Scientist: The target is a cupin domain-containing protein from Streptomyces, possibly just one domain of it: MPYLAQPDQQQTLEWLHGGLFTILLDSQATEGQLTIGRFDVPKDEAPPFHMHTREDEVFLLLKGEALVWVGDERHELSEGGIVYLPRNLPHSYRITSERADLLLMTTPGGIEEMFRHAGRDITTPRPEGFEITKERLTEAAALRGNVLLGPPR

The starting minibinder is: NKKVPEFIKERIKKILEKVKKLGVDSEKLEKVIEKLEKPEEMDLEEVFYVLQFFLLYVVELAEENGGSEDYKEVAEEARKLIMEALEEIKKNN

In silico complex, binder last:
Amino acid sequence: MPYLAQPDQQQTLEWLHGGLFTILLDSQATEGQLTIGRFDVPKDEAPPFHMHTREDEVFLLLKGEALVWVGDERHELSEGGIVYLPRNLPHSYRITSERADLLLMTTPGGIEEMFRHAGRDITTPRPEGFEITKERLTEAAALRGNVLLGPPR
Amino acid sequence: NKKVPEFIKERIKKILEKVKKLGVDSEKLEKVIEKLEKPEEMDLEEVFYVLQFFLLYVVELAEENGGSEDYKEVAEEARKLIMEALEEIKKNN
């Protein structure tokens, strides 16, 4: 079925380091074939070193700069740059600009389950002391077969 | 629910012996170690999941101990075992 959502119809989650993750294309809308999300994140935002076992991932850097580790190699990713991260390949990134704006695309879809589990919908009251703890992130990652392999690089 | 292969049980035993010699001053890590000491009570996927918490808490101890190379070595061994467990899960699926 076709799907259309304007910005005010999209779900935004509070994420790591005060960043935001907006679900642009929910996997339910694509019958599990595709998920698209958008990060608005600050300098030094970095997930743990990790690997996806179920999804191939694409990052498109709309604004900003980042370092990306793909397997054993470190790369600079600049504005307009794209990186393809196939499943079962350990990787990480770190935002090096003041802010960054990135598209996350995965095939198949479903990664938003992790973000919904660990993050906080910004339209809900913020719990006092809200934090995405290491334990919460590990539990959320496991929901989608994401394997945490070490600290942020 | 798959049984944990013997070579994985032996690797768990070795990793636990190493971390205990270095010291386990972490209530969270102690609880994870207790589970890993009884791998027969878990299937392979449960061990794979618990090992990730083990890695998380060992990395924390390394940081709390000034980036200790000994704890970092245990973390690296845990990471390798996590990858081996995943490979076994894939072979049996």

How does it sit on the target?

Colleague: Every structure and binding outcome here is a computational prediction, not a measurement. The binder mainly uses its third and fourth helices. Facing a target helix, binder Tyr49 rests on target Ala142, Phe53 on Glu135 and Thr138, and Leu56 on Lys134. Binder Glu60 forms a salt bridge with that lysine, while target Glu135 takes a hydrogen bond from binder Tyr57 and a salt bridge from Lys28, on the binder's second helix.

Along the target's strands, binder Phe48 and Gln52 meet Val147, binder Leu55 and Met83 meet Leu149, and binder Val59 meets Pro151. Binder Gln52 and Arg79 hydrogen-bond to the target backbone, and binder Leu86 and Lys90 reach the target's loops.

Scientist: Take the binder mutations Lys28Gln and Met83Ala. Would that candidate bind less well than the start?

Colleague: Yes, far less well, by prediction. Glutamine lacks the charge that pairs with target Glu135, and alanine is too short to cover target Met51 and Leu149 as methionine does. No reliable placement emerges, and either loss could be responsible.

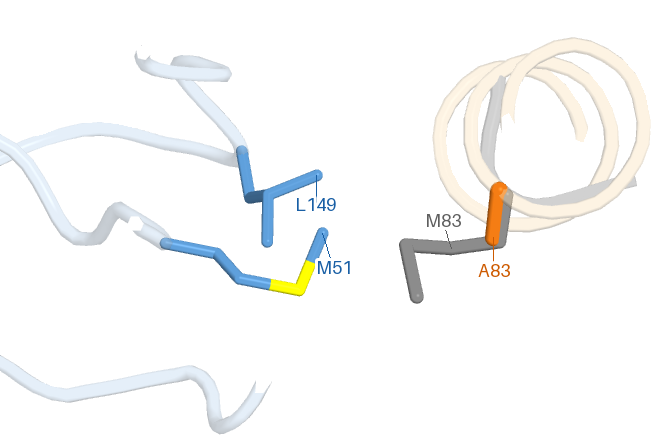
Met83Ala is overlaid on the starting pose near target Met51 and Leu149, with the old side chain gray, the new one orange and target residues blue. Only one of the repeated predictions is pictured each time, with dashes for its possible hydrogen bonds; some don't hold up in repeat predictions, and the text doesn't count them.

Scientist: How would you rate Tyr49His with Lys90Trp?

Colleague: Very harmful, the predictions suggest. Histidine offers target Ala142 a smaller, more polar ring, and bulky tryptophan replaces the lysine that hydrogen-bonds to target Asn88. The binder's position becomes uncertain, so the new contacts are unknown.

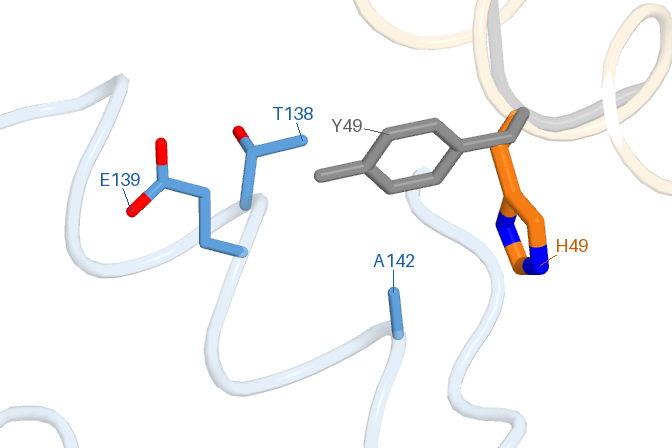
Tyr49His is shown with target Thr138, Glu139 and Ala142.

Scientist: Does the candidate with Phe53Asn and Glu63Tyr hold on more tightly?

Colleague: Seemingly not; its predicted grip loosens sharply, leaving no clear binding mode. Binder Glu63 has no steady partner to lose, whereas Phe53 lies against target Glu135 and Thr138. I suspect the loss of that ring, though the added tyrosine could also matter.

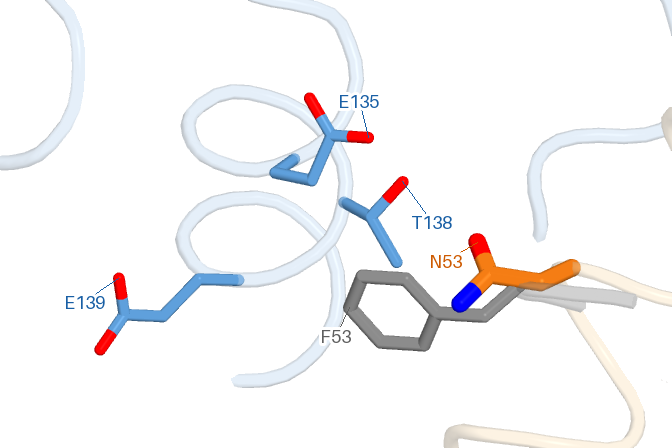
Phe53Asn is shown with target Glu135, Thr138 and Glu139.

Scientist: Do Leu56Arg and Arg79Lys compromise recognition of the target?

Colleague: Yes, predicted recognition is badly compromised. The new arginine brings positive charge to where leucine meets target Lys134, and lysine may not reproduce Arg79's bond to the backbone of target Leu149. Without a trustworthy pose, both explanations are inferences.

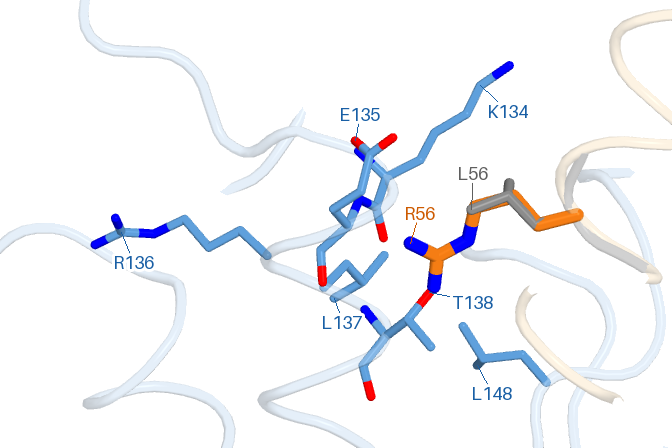
Leu56Arg is overlaid on the starting pose near target Lys134, Glu135, Thr138 and Leu148.

Scientist: Is Tyr49Asn with Leu56Asp worth pursuing?

Colleague: No, it is expected to bind far worse, and it finds no convincing position. Asparagine removes the ring on target Ala142. Aspartate might seem to suit target Lys134, but a lysine also has a hydrocarbon stem, which leucine may cover better. The two effects can't be separated.

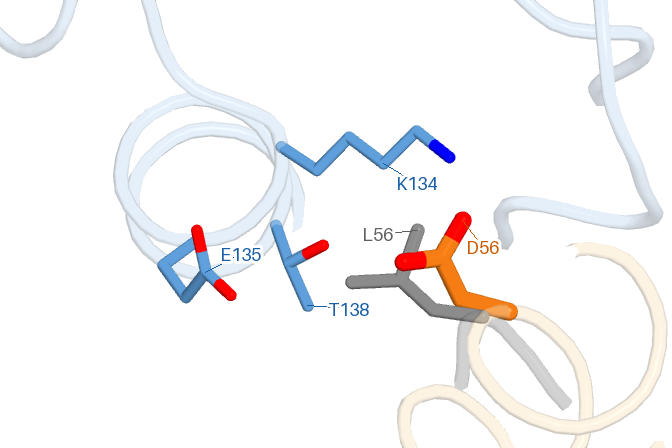
Leu56Asp is shown with target Lys134, Glu135 and Thr138.

Scientist: With Glu63Asp and Lys90Phe, does the binder still hold on as well?

Colleague: No, its modelled hold is much weaker and its placement doubtful. Phenylalanine can't replace lysine's hydrogen bond to target Asn88. Binder position 63 starts without a steady contact, but aspartate generally favors helices less than glutamate, which could contribute.

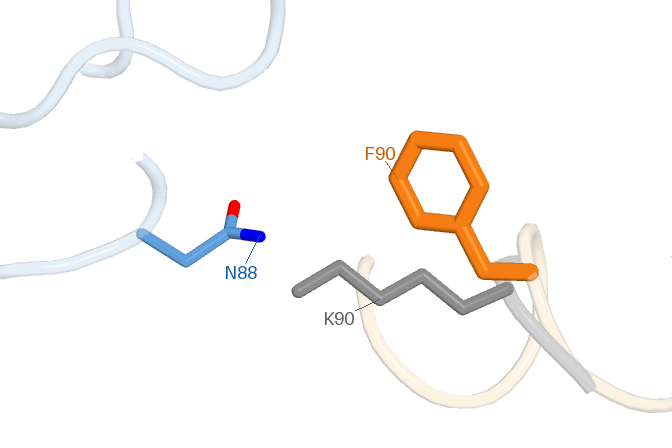
Lys90Phe is shown with target Asn88.

Scientist: Would Glu60Met with Glu63Tyr bind less well than the start?

Colleague: Yes, predicted binding falls steeply. Neutral methionine can't keep the salt bridge to target Lys134, which is a plausible cause. The complex is too uncertain to show what the tyrosine does, and the starting design remains the current lead.

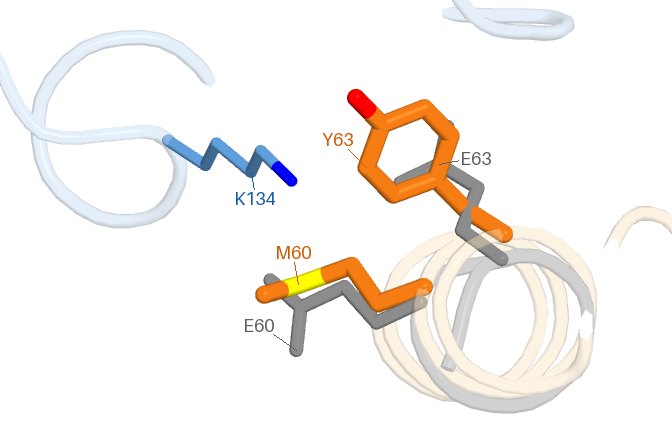
Glu60Met and Glu63Tyr are overlaid on the starting pose near target Lys134.

Scientist: Rate Val59His with Lys90Gln.

Colleague: Highly beneficial, by prediction, so this becomes the current lead. Histidine sits on target Pro151 as valine does, and its flat ring may fit the proline better. Glutamine only grazes target Thr53 and Asn88, giving up lysine's hydrogen bond, and binder Arg79 loses its backbone bond too. These contacts don't readily explain so large a gain.

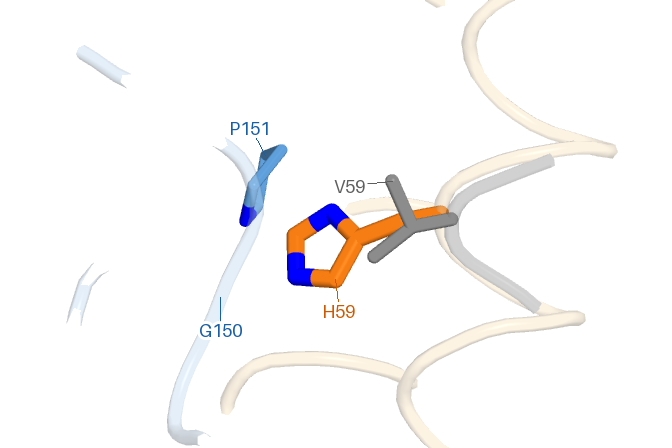
Val59His is shown with target Gly150 and Pro151.

Scientist: Does adding Leu55Asn and Asn93Ser tighten its hold?

Colleague: Seemingly not; the computed grip stays similar, and neither is adopted. Binder position 55 exchanges nonpolar contact with target Leu149 for a hydrogen bond to its backbone, perhaps an even trade. Position 93, at the binder's tail, has no lasting contact either way.

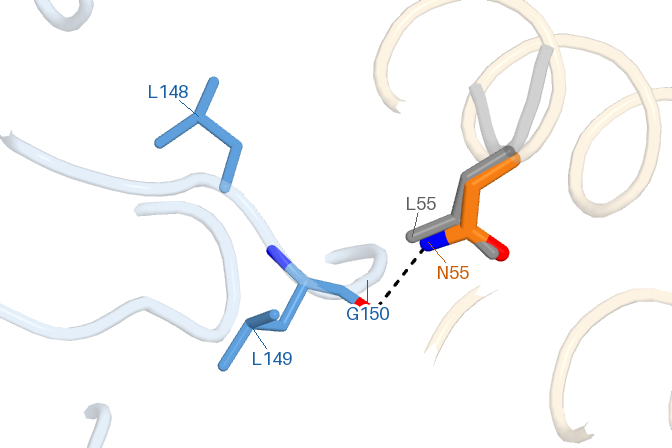
Leu55Asn is shown with target Leu148, Leu149 and Gly150.

Scientist: Do Leu56Val and Leu86Asn compromise recognition?

Colleague: Yes, predicted recognition suffers. Valine still meets target Lys134, while asparagine leaves target Thr53 to touch Met51 and hydrogen-bond to Asn88. Some packing appears elsewhere, but binder Gln52 loses its bond to the backbone of target Leu148, and binder Glu60 its salt bridge. Those losses may outweigh the additions.

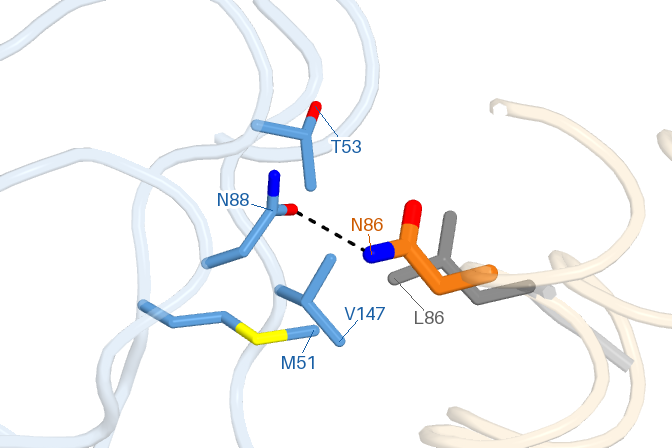
Leu86Asn is shown with target Met51, Thr53, Asn88 and Val147.

Scientist: Is the candidate with Gln52Asn and Phe53Ile worth pursuing?

Colleague: No, it is predicted to bind far worse, with no dependable pose. Asparagine is one carbon shorter and may miss the backbone of target Leu148, while branched isoleucine replaces a flat ring against target Glu135 and Thr138. Similar chemistry doesn't guarantee similar reach or shape.

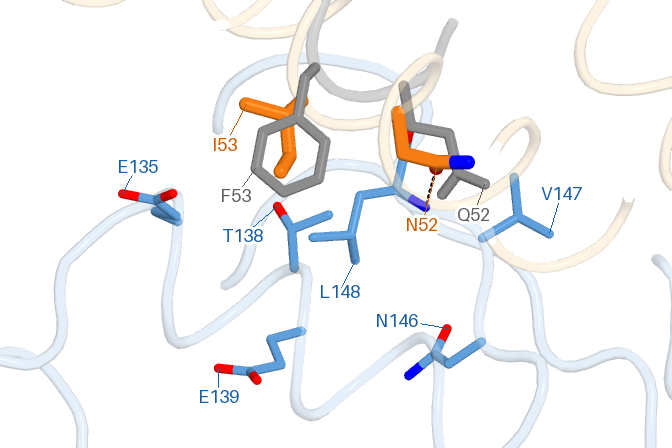
Gln52Asn and Phe53Ile are shown with target Glu135, Thr138, Val147 and Leu148.

Scientist: With Lys72Glu and Gln90Lys, does it hold on as well as the current lead?

Colleague: No, it is expected to hold on less well. Lysine restores the hydrogen bond to target Asn88, where glutamine makes only light contact, and binder position 72 has no steady partner before or after. The contacts don't explain the decline, and the charge reversal at 72 could play a part.

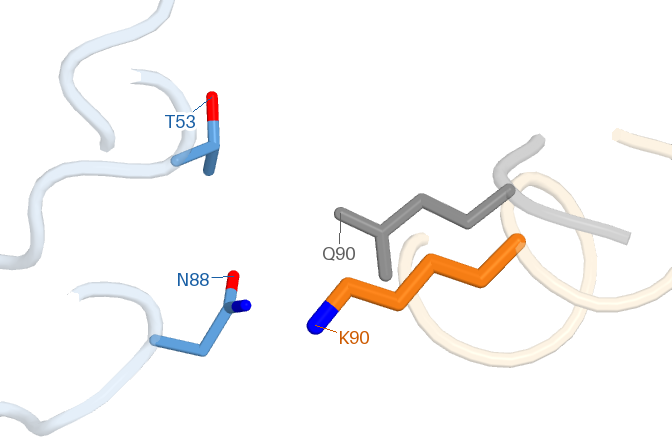
Gln90Lys is shown with target Thr53 and Asn88.

Scientist: Would Leu55Tyr with Leu86Arg bind less well?

Colleague: Yes, far less well in the prediction. Both leucines give way to hydrogen bonders: tyrosine to the backbone of target Leu149, arginine to target Thr53. But the arginine also sits near target Arg54, where like charges may repel. Despite gains elsewhere, the binder loses Gln52's backbone bond, Glu60's salt bridge and His59's contact with target Pro151, suggesting a shifted interface.

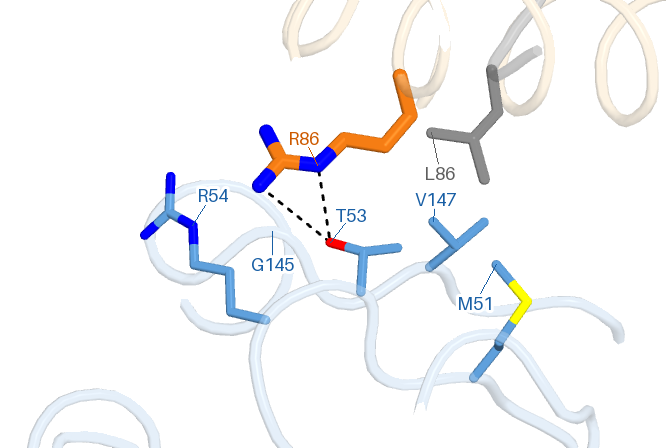
Leu86Arg is shown with target Met51, Thr53 and Arg54.

Scientist: How do you rate Lys28Arg with Glu60Ile?

Colleague: Most likely harmful, going by the prediction. Arginine keeps the salt bridge to target Glu135, but isoleucine merely brushes target Lys134 and can't pair with its charge. Binder Gln52's backbone bond also disappears, so lost polar contacts seem the likelier cause.

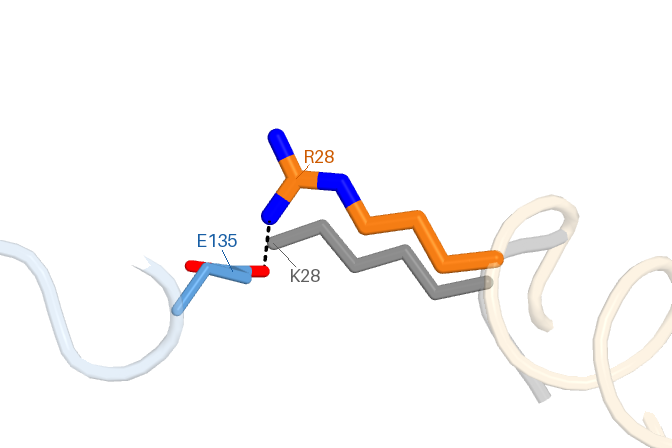
Lys28Arg is shown with target Glu135.

Scientist: Does the candidate with Glu17Lys and Glu60Asp hold on more tightly?

Colleague: Seemingly yes; predicted binding improves, and both join the current lead. Aspartate keeps the salt bridge to target Lys134 with a shorter side chain. Binder Tyr49 now also touches target Thr138, Leu56 reaches target Gly150, and Tyr57 meets target Lys134, suggesting a snugger fit. Position 17, on the binder's first helix, makes no steady contact, but its charge reversal may contribute.

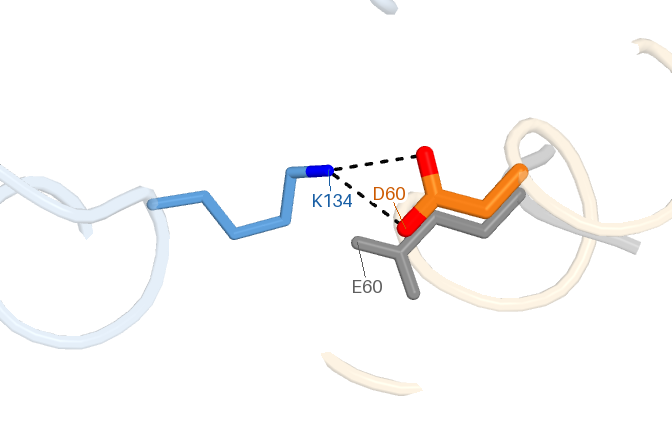
Glu60Asp is shown with target Lys134.

Scientist: Do Phe48Met and Tyr57Glu compromise recognition?

Colleague: Yes, modelled recognition weakens. Methionine loses phenylalanine's contact with target Val147. Glutamate gains a salt bridge to target Lys134, but gives up tyrosine's packing and hydrogen bond and puts negative charge beside target Glu135. With opposite charges adjacent, attracting one can mean repelling the other.

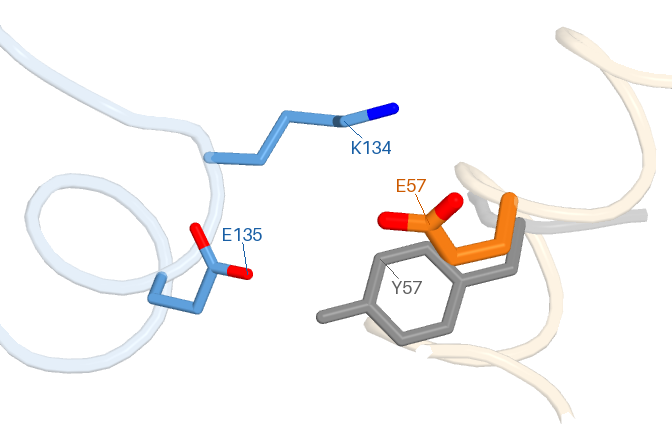
Tyr57Glu is shown with target Lys134 and Glu135.

Scientist: Is Phe48Leu with Asn93Ser worth pursuing?

Colleague: Yes, it is predicted to bind better, and both are kept. Leucine only skims target Val147, where phenylalanine sits firmly, and serine, like asparagine, has no steady partner. Elsewhere, binder Leu86 gains contact with target Met51, and binder Gln90 hydrogen-bonds to target Asn88. The smaller leucine may let the fourth helix settle, though its effect isn't isolated.

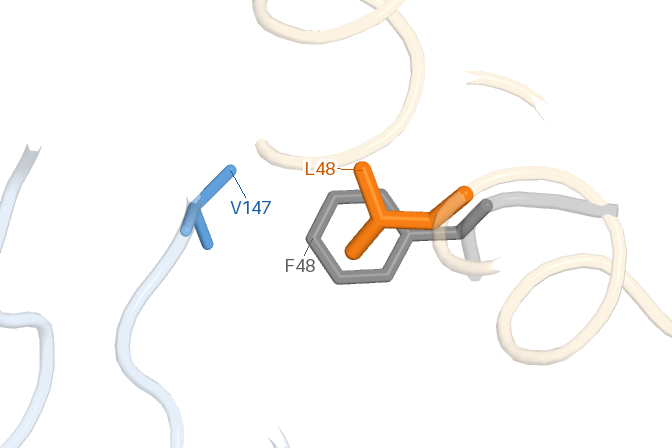
Phe48Leu is shown with target Val147.

Scientist: Which design is best overall?

Colleague: This one, carrying Glu17Lys, Phe48Leu, Val59His, Glu60Asp, Lys90Gln and Asn93Ser. It has a confidently modelled interface and is predicted to bind far better than the start: NKKVPEFIKERIKKILKKVKKLGVDSEKLEKVIEKLEKPEEMDLEEVLYVLQFFLLYVHDLAEENGGSEDYKEVAEEARKLIMEALEEIQKNS

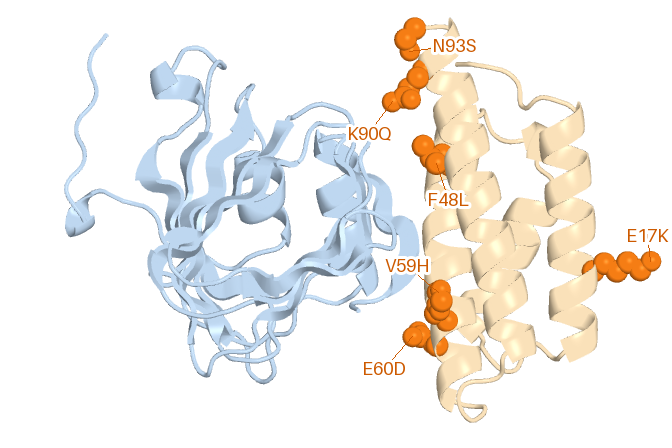
The final complex shows the target in pale blue and the binder in pale orange, with side chains that differ from the start as orange spheres.

Scientist: What does this target want from a binder?

Colleague: The mutations come in pairs, so preferences at single positions are inferred. Against the target helix, the predictions favor a positive binder residue at 28 for target Glu135 and a negative one at 60, here aspartate, for target Lys134. Around them go aromatic rings at 49, 53 and 57 and leucine at 56.

Along the target's strands and loops, they favor binder glutamine at 52 for the backbone bond, histidine at 59 against target Pro151, and glutamine at 90 for target Asn88. Leucines at 48 and 86, methionine at 83 and arginine at 79 complete the binder's face, with leucine or asparagine acceptable at 55.

They argue against shrinking the rings that face the helix, putting charge at 56, removing it at 60, or placing like charges beside target Glu135 or Arg54. An extra hydrogen bond doesn't appear to pay when it costs established contacts elsewhere.